# Side-chain substitutions in a minibinder for a BED-type domain-containing protein

The target is a BED-type domain-containing protein.

Target sequence: MAMKKKPPVMTECEVKVRGRWLPCTLFEALVERSELMRCKYCHGPVQALKESSTGARAHIEHLQSHPGCRFPVSKFCGVESKHPLALK

Starting binder sequence: GSEREAREMIARLEVKEFAIVGEAILRTSQPKNRREYRRARREIEREYRRTLRLVKGVPSQVRRLDALKGLFLDALARQLEEGLARQ

Here is the predicted structure of the unmutated complex.
Amino acid sequence: MAMKKKPPVMTECEVKVRGRWLPCTLFEALVERSELMRCKYCHGPVQALKESSTGARAHIEHLQSHPGCRFPVSKFCGVESKHPLALK
Amino acid sequence: GSEREAREMIARLEVKEFAIVGEAILRTSQPKNRREYRRARREIEREYRRTLRLVKGVPSQVRRLDALKGLFLDALARQLEEGLARQ
């Protein structure tokens, strides 16, 4: 039987403000224009995408996927590790 | 410079609080009719006005606040459409 629930997506990240990484919610990420944002798990660079005209949910995604990150779930290799391009 | 930087950071934190509150309103309201929608909309707009008074001297943060309000109201409208469709 096919699953009825949508797979989980990333809805939070971190934003670097004046040298410090701060928690960043999805809606904050959607309005961010100039500061660096990173995944809170692997620290790889991320971007926020708003809801599409076809109904795809707003979410946060890696600029480049990393199999050592729990997101996206479909590409996760099962063992967490920092992104090769992790932001410090 | 440091006074301006402190004012900017304080304003950014106020806008962050608005974002947290707005997301909470969206999560809990899930309007099924126009009465519930108007109630949630009034809550968002009240929090917007409160936050605006605190950040109006920092134009970059006013722009972020305005953008967040727009996104919240758009999301709330979609919740209403979904709620009405289930009737």

All structures and binding outcomes here are computed predictions, not measurements.

## Round 1

According to the prediction, changing binder Glu5 to Pro and Ala67 to Glu makes the binder far worse at holding the target. Originally, Glu5 rests against target Arg18 and Ala67 against target Val31; the variant has no reliable bound model. Proline may disrupt the binder's first helix, but the two effects cannot be separated. The starting design is kept.

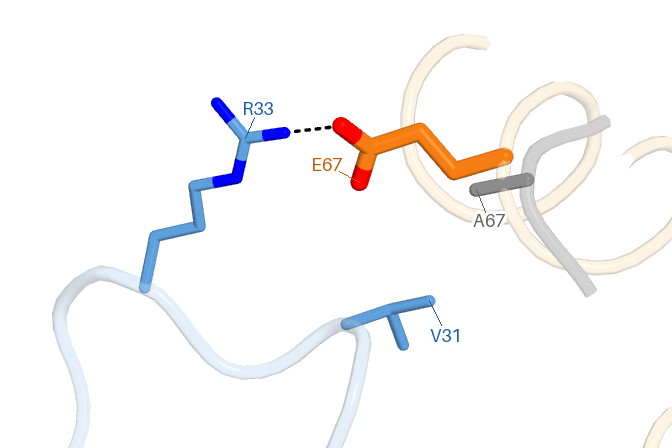
Binder Ala67 to Glu is shown near target Val31 and Arg33, with the old side chain gray, the new one orange and target residues blue. Each close-up shows one of several predicted models, with close polar atoms joined by dashes; the text counts only contacts that most of the models share.

## Round 2

With Arg12 to Leu, Lys16 to Arg, Glu23 to Ile and Arg78 to Asn, the predicted interaction is greatly weakened. In the starting binder, Arg12, Lys16 and Arg78 form salt bridges with target Glu32, Glu28 and Glu51 respectively, while Glu23 hydrogen-bonds to target Thr25. Disturbing so many polar pairings may explain why the variant cannot be placed with confidence. It is discarded.

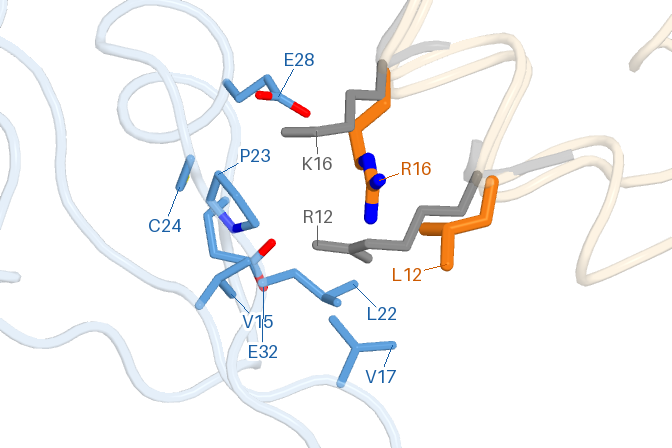
Lys16 to Arg and Arg12 to Leu are overlaid on the earlier pose, near target Val17, Pro23, Glu28 and Glu32.

## Round 3

The substitutions Arg64 to Lys and Arg78 to Asn are together about neutral for predicted affinity. Lys64 keeps the salt bridge to target Glu32, whereas Asn78 loses the bridge to target Glu51 and only grazes it. Elsewhere, binder Arg12 switches from target Glu32 to Glu35, Lys16 reaches target Leu22, and Ala19 leaves target Glu28. Gains and losses may cancel, and the starting design stays.

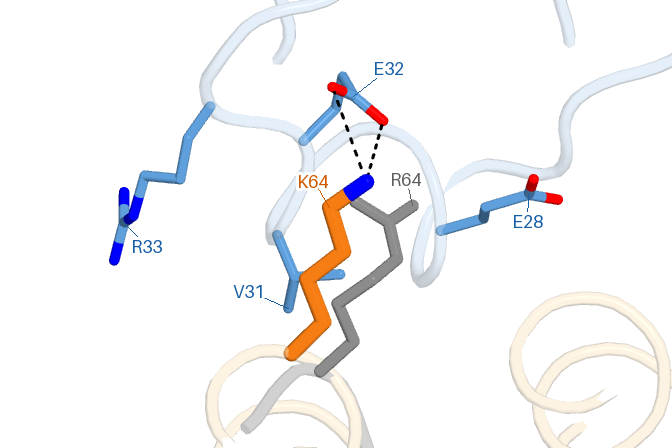
Arg64 to Lys is shown with target Glu28, Val31, Glu32 and Arg33.

## Round 4

Changing Glu8 to Pro, Arg63 to Lys, Arg64 to Gln and Leu68 to Glu is predicted to make the binder much worse at holding the target. Binder positions 8 and 63 have no stable contacts, but Arg64 pairs with target Glu32, and Leu68 lies against target Phe27 and Val31. No dependable complex emerges, and the set is dropped. A charge on that nonpolar patch and a proline within a helix are both plausible causes.

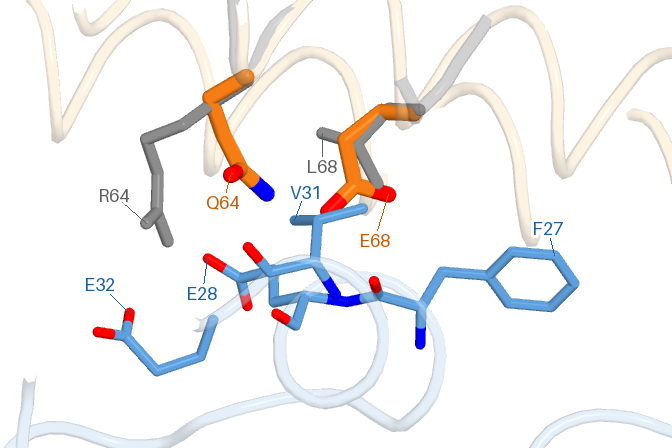
Leu68 to Glu and Arg64 to Gln are overlaid on the earlier pose, beside target Phe27, Glu28, Val31 and Glu32.

## Round 5

In the variant with Arg12 to Tyr and Leu68 to Ile, the modelled interaction is strengthened. Tyr12 keeps contact with target Val17 while giving up the salt bridge to target Glu32. Ile68 meets target Glu28 and Val31, where leucine meets Phe27 and Val31.

Binder Glu23 also gains a hydrogen bond to the backbone of target Phe27, and Arg64 a salt bridge to target Glu28, suggesting a better seat against the target helix. Both substitutions enter the best design so far.

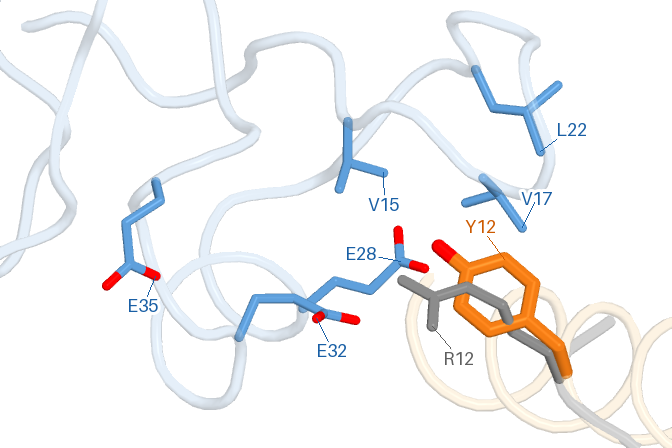
Arg12 to Tyr is shown among target residues including Val17, Leu22 and Glu32.

## Round 6

The Phe72 to Leu substitution enhances predicted affinity. Both side chains touch target Phe27, and the only other difference is that binder Glu23 stops packing against target Thr25 while retaining its hydrogen bond. The contacts do not explain the gain, although the smaller leucine may fit more easily beside the target's ring. Leu72 is carried forward.

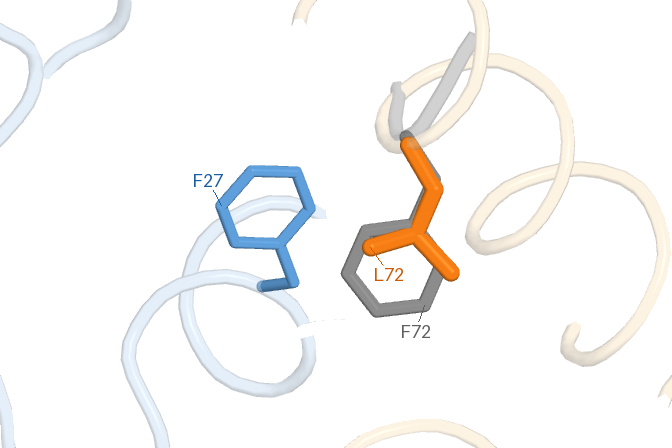
Phe72 to Leu is shown beside target Phe27.

## Round 7

According to the prediction, Arg64 to His, Leu71 to Trp, Leu72 to Tyr and Ala75 to Leu leave the binder far less able to hold the target. In the best design so far, Leu71, Leu72 and Ala75 gather around target Phe27, with Leu71 also touching target Leu30. Enlarging all three probably crowds the ring, and histidine is unlikely to maintain the salt bridge from position 64 to target Glu28. The variant lacks a credible binding mode and is set aside.

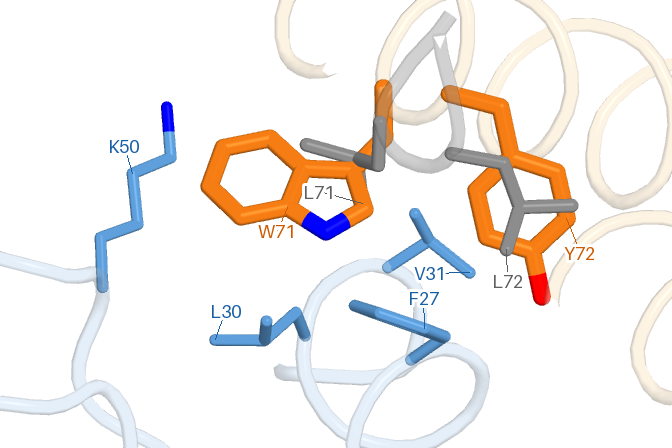
Leu71 to Trp and Leu72 to Tyr are shown with target Phe27, Leu30, Val31 and Lys50.

## Round 8

In the Arg4 to Ala variant, the predicted interaction is essentially preserved. Neither side chain makes lasting contact with the target. A salt bridge between binder Glu8 and target Arg18, present in the best design so far, disappears, which suggests that it contributes little. Arg4 is retained.

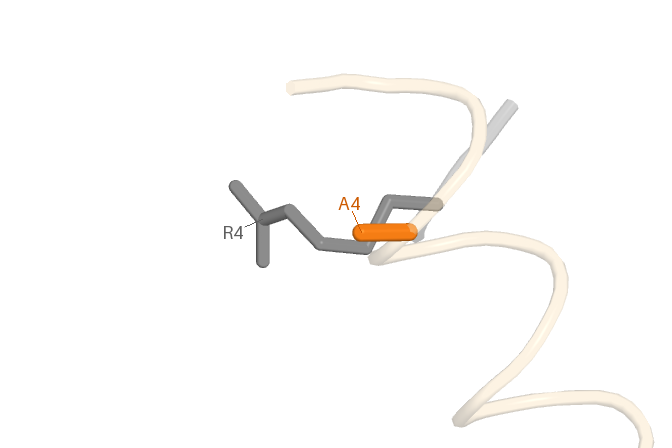
Arg4 to Ala is shown with no target residue near enough to draw.

## Round 9

The substitutions Met9 to Phe and Gly83 to Ala are roughly neutral for computed affinity. Phe9 keeps methionine's contacts with target Val17 and Arg18 and extends to target Leu22, while position 83 remains without a steady partner. The bridge from binder Glu8 to target Arg18 is lost again. The wider nonpolar contact brings no clear net benefit here, and neither substitution is adopted.

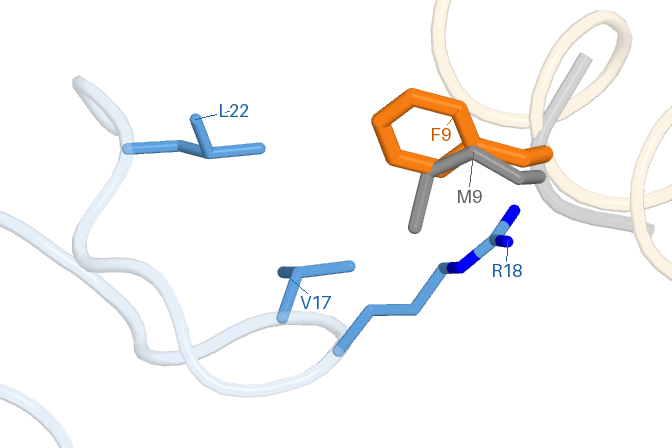
Met9 to Phe is shown with target Val17, Arg18 and Leu22.

## Round 10

Changing Ile68 to Lys is predicted to make the binder far worse at holding the target. In the best design so far, Ile68 nestles against target Phe27, Glu28 and Val31; with lysine, no trustworthy bound arrangement is found. Despite the acidic target residue nearby, this site appears to need nonpolar packing, probably because burying a charge means stripping away its water. Ile68 stays.

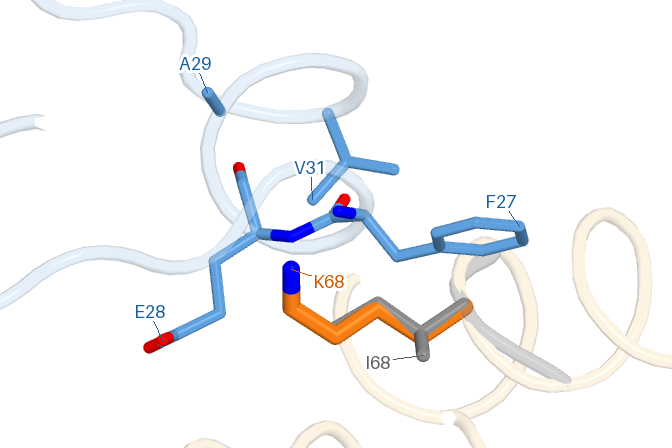
Ile68 to Lys is overlaid on the earlier pose, near target Phe27, Glu28, Ala29 and Val31.

## Round 11

With Glu8 to Lys, Glu23 to Ile, Ala67 to Met and Ile68 to Val, the modelled interaction is severely weakened. Isoleucine cannot reproduce the side-chain hydrogen bonds from binder Glu23 to target Thr25 and the Phe27 backbone, and Lys8 reverses the charge facing target Arg18. The other two substitutions reshape the surface against target Val31. Without a reliable complex, the cause remains unresolved, and none is kept.

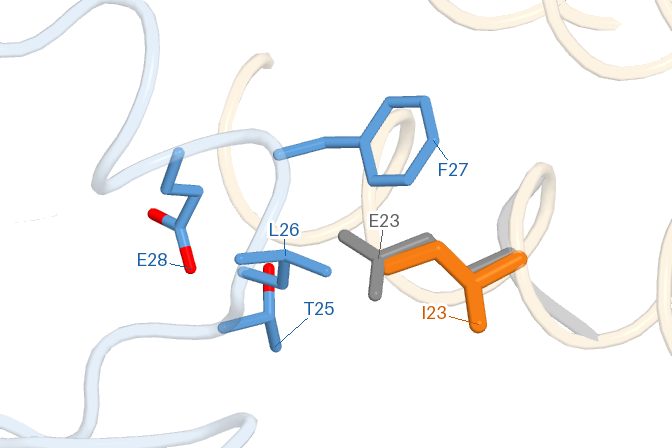
Glu23 to Ile is overlaid on the earlier pose, beside target Thr25, Leu26, Phe27 and Glu28.

## Round 12

The substitutions Glu5 to Asp and Arg78 to Tyr reduce predicted affinity. Position 5 keeps its backbone hydrogen bond to target Arg18. Tyr78 still touches target Glu51 but cannot form a salt bridge, and binder Glu8 loses its bridge to target Arg18. Lost charge pairing may contribute, although each bridge is lost without net penalty in an earlier round, so the explanation is incomplete. The pair is dropped.

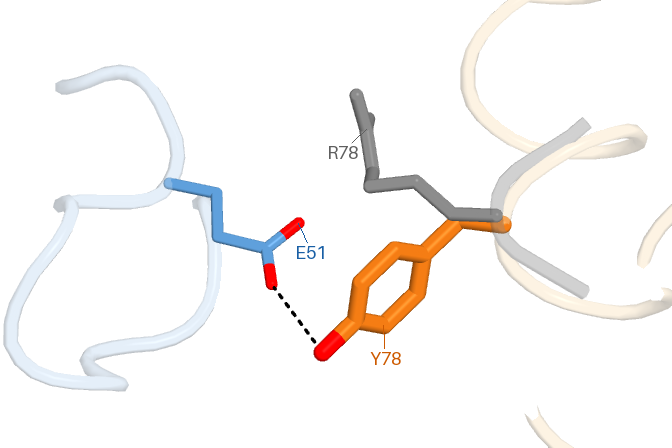
Arg78 to Tyr is shown beside target Glu51.

## Round 13

According to the prediction, Ile68 to Phe makes the binder much worse at holding the target. The ring touches the same target residues as isoleucine: Phe27, Glu28 and Val31. However, binder Ala19, Leu71 and Ala75 lose their respective contacts with target Glu28, Leu30 and Phe27, even as Arg64 gains a bridge to target Glu32. The larger side chain seems to wedge the surfaces apart, so nonpolar character alone appears insufficient. Ile68 is retained.

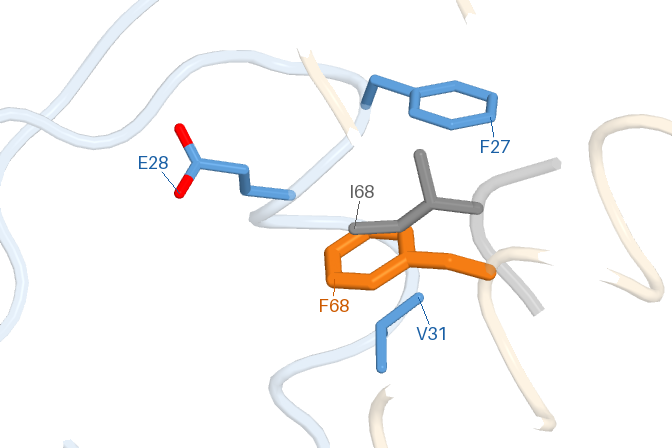
Ile68 to Phe is shown with target Phe27, Glu28 and Val31.

## Round 14

In the variant with Tyr12 to Trp, Lys16 to Asn, Glu23 to Trp and Leu72 to Ser, the predicted interaction is greatly weakened. Binder Lys16 ordinarily pairs with target Glu28 and hydrogen-bonds to the backbone of target Pro23; asparagine lacks its charge and reach. The tryptophans add bulk near target Val17 and Thr25, while serine offers target Phe27 little nonpolar surface. Any of these could explain the lack of a convincing complex, and all are discarded.

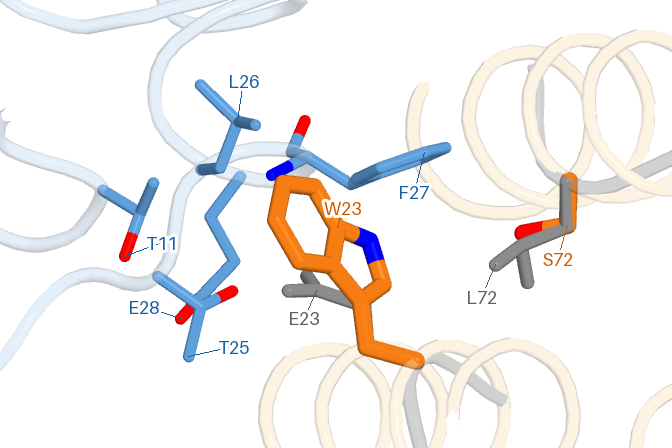
Glu23 to Trp and Leu72 to Ser are overlaid on the earlier pose, near target Thr25, Phe27 and Glu28.

## Round 15

The substitutions Glu8 to Val, Tyr12 to Ile, Arg64 to Met and Ile68 to Phe sharply reduce computed affinity. They remove the charges that pair with target Arg18 and Glu28, alter the side chain against target Val17, and leave the binder's placement uncertain. Phe68 is damaging alone in round 13 and may suffice to explain the result. The best design so far is unchanged.

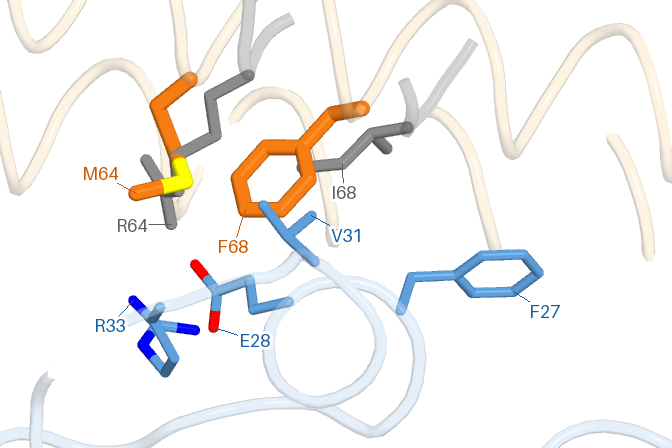
Ile68 to Phe and Arg64 to Met are shown with target Phe27, Glu28, Val31 and Arg33.

## Round 16

Changing Tyr12 to Phe, Ala67 to Val, Leu72 to Ile and Arg78 to Glu is predicted to loosen the binder's hold. The first three keep their respective contacts with target Val17, Val31 and Phe27. Glu78, however, puts a negative charge beside target Glu51, making repulsion a likely contributor. Binder Lys16 gains contact with target Leu22 and Arg64 a bridge to target Glu32, while Glu8 loses its bridge to target Arg18. The variant is not kept.

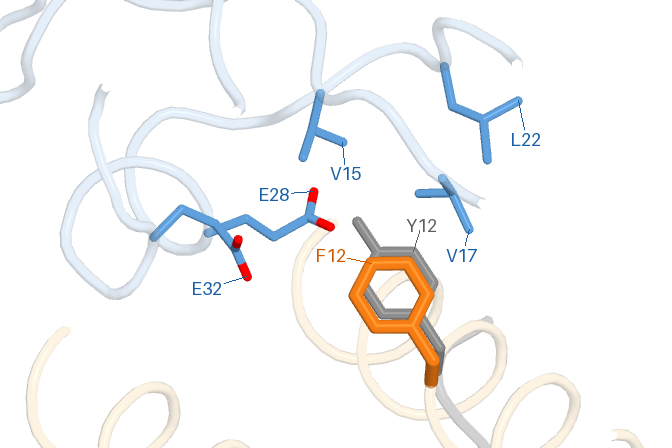
Tyr12 to Phe is shown among target residues including Val15, Val17 and Leu22.

## Round 17

With Met9 to Phe, Val58 to Ser, Ala67 to Glu and Lys69 to His, the modelled interaction is strengthened. Glu67 stays against target Val31 and adds a salt bridge to target Arg33. Phe9 again reaches target Leu22, binder Glu8 loses its bridge to target Arg18, and positions 58 and 69 make no steady target contact.

Since Phe9 brings no clear gain in round 9, the new bridge is an attractive explanation, though it is never tested alone. The tolerance of Glu67 here also points toward Pro5 as the trouble in round 1. All four substitutions are kept.

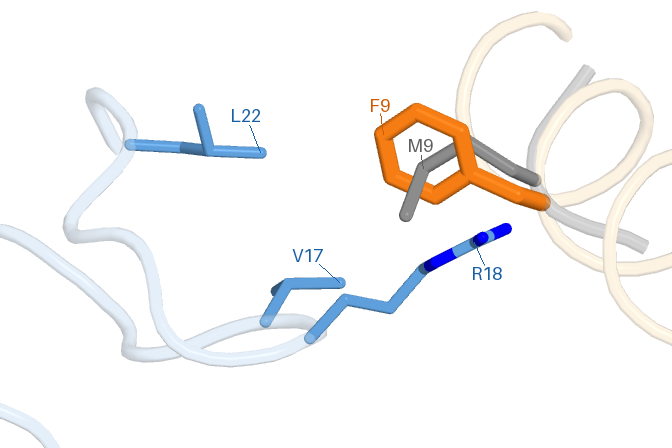
Met9 to Phe is shown beside target Val17, Arg18 and Leu22.

## The final design

The best design overall comes from round 17 and is predicted to bind far better than the start. It carries Met9 to Phe, Arg12 to Tyr, Val58 to Ser, Ala67 to Glu, Leu68 to Ile, Lys69 to His and Phe72 to Leu.

Final sequence: GSEREAREFIAYLEVKEFAIVGEAILRTSQPKNRREYRRARREIEREYRRTLRLVKGSPSQVRRLDEIHGLLLDALARQLEEGLARQ

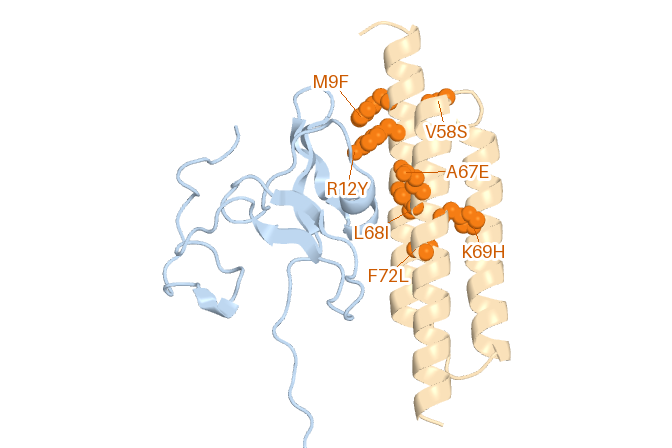
The final complex is shown with the target pale blue, the binder pale orange and the side chains that differ from the start as orange spheres.

## What this target wants from a binder

The predictions favor a closely fitted nonpolar surface around target Phe27, Leu30 and Val31, supplied by binder Leu26, Ile68, Leu71, Leu72 and Ala75. The clearest evidence comes from single substitutions: leucine is preferred to phenylalanine at 72, and isoleucine is strongly preferred to lysine or phenylalanine at 68.

Around this core, the favored design offers complementary polar groups. Binder Glu23 hydrogen-bonds to target Thr25 and the Phe27 backbone, Lys16 and Arg64 pair with target Glu28, and Glu67 pairs with target Arg33. Binder Arg78 pairs with target Glu51, although that bridge appears dispensable in one variant. Binder Phe9 and Tyr12 cover target Val17, with neither shown to help alone.

The predictions argue against charge or aromatic bulk at binder position 68. Less certainly, because the evidence comes from combined substitutions, they disfavor proline in the first helix, large side chains crowded around target Phe27, loss of binder Glu23, and a negative charge facing target Glu51.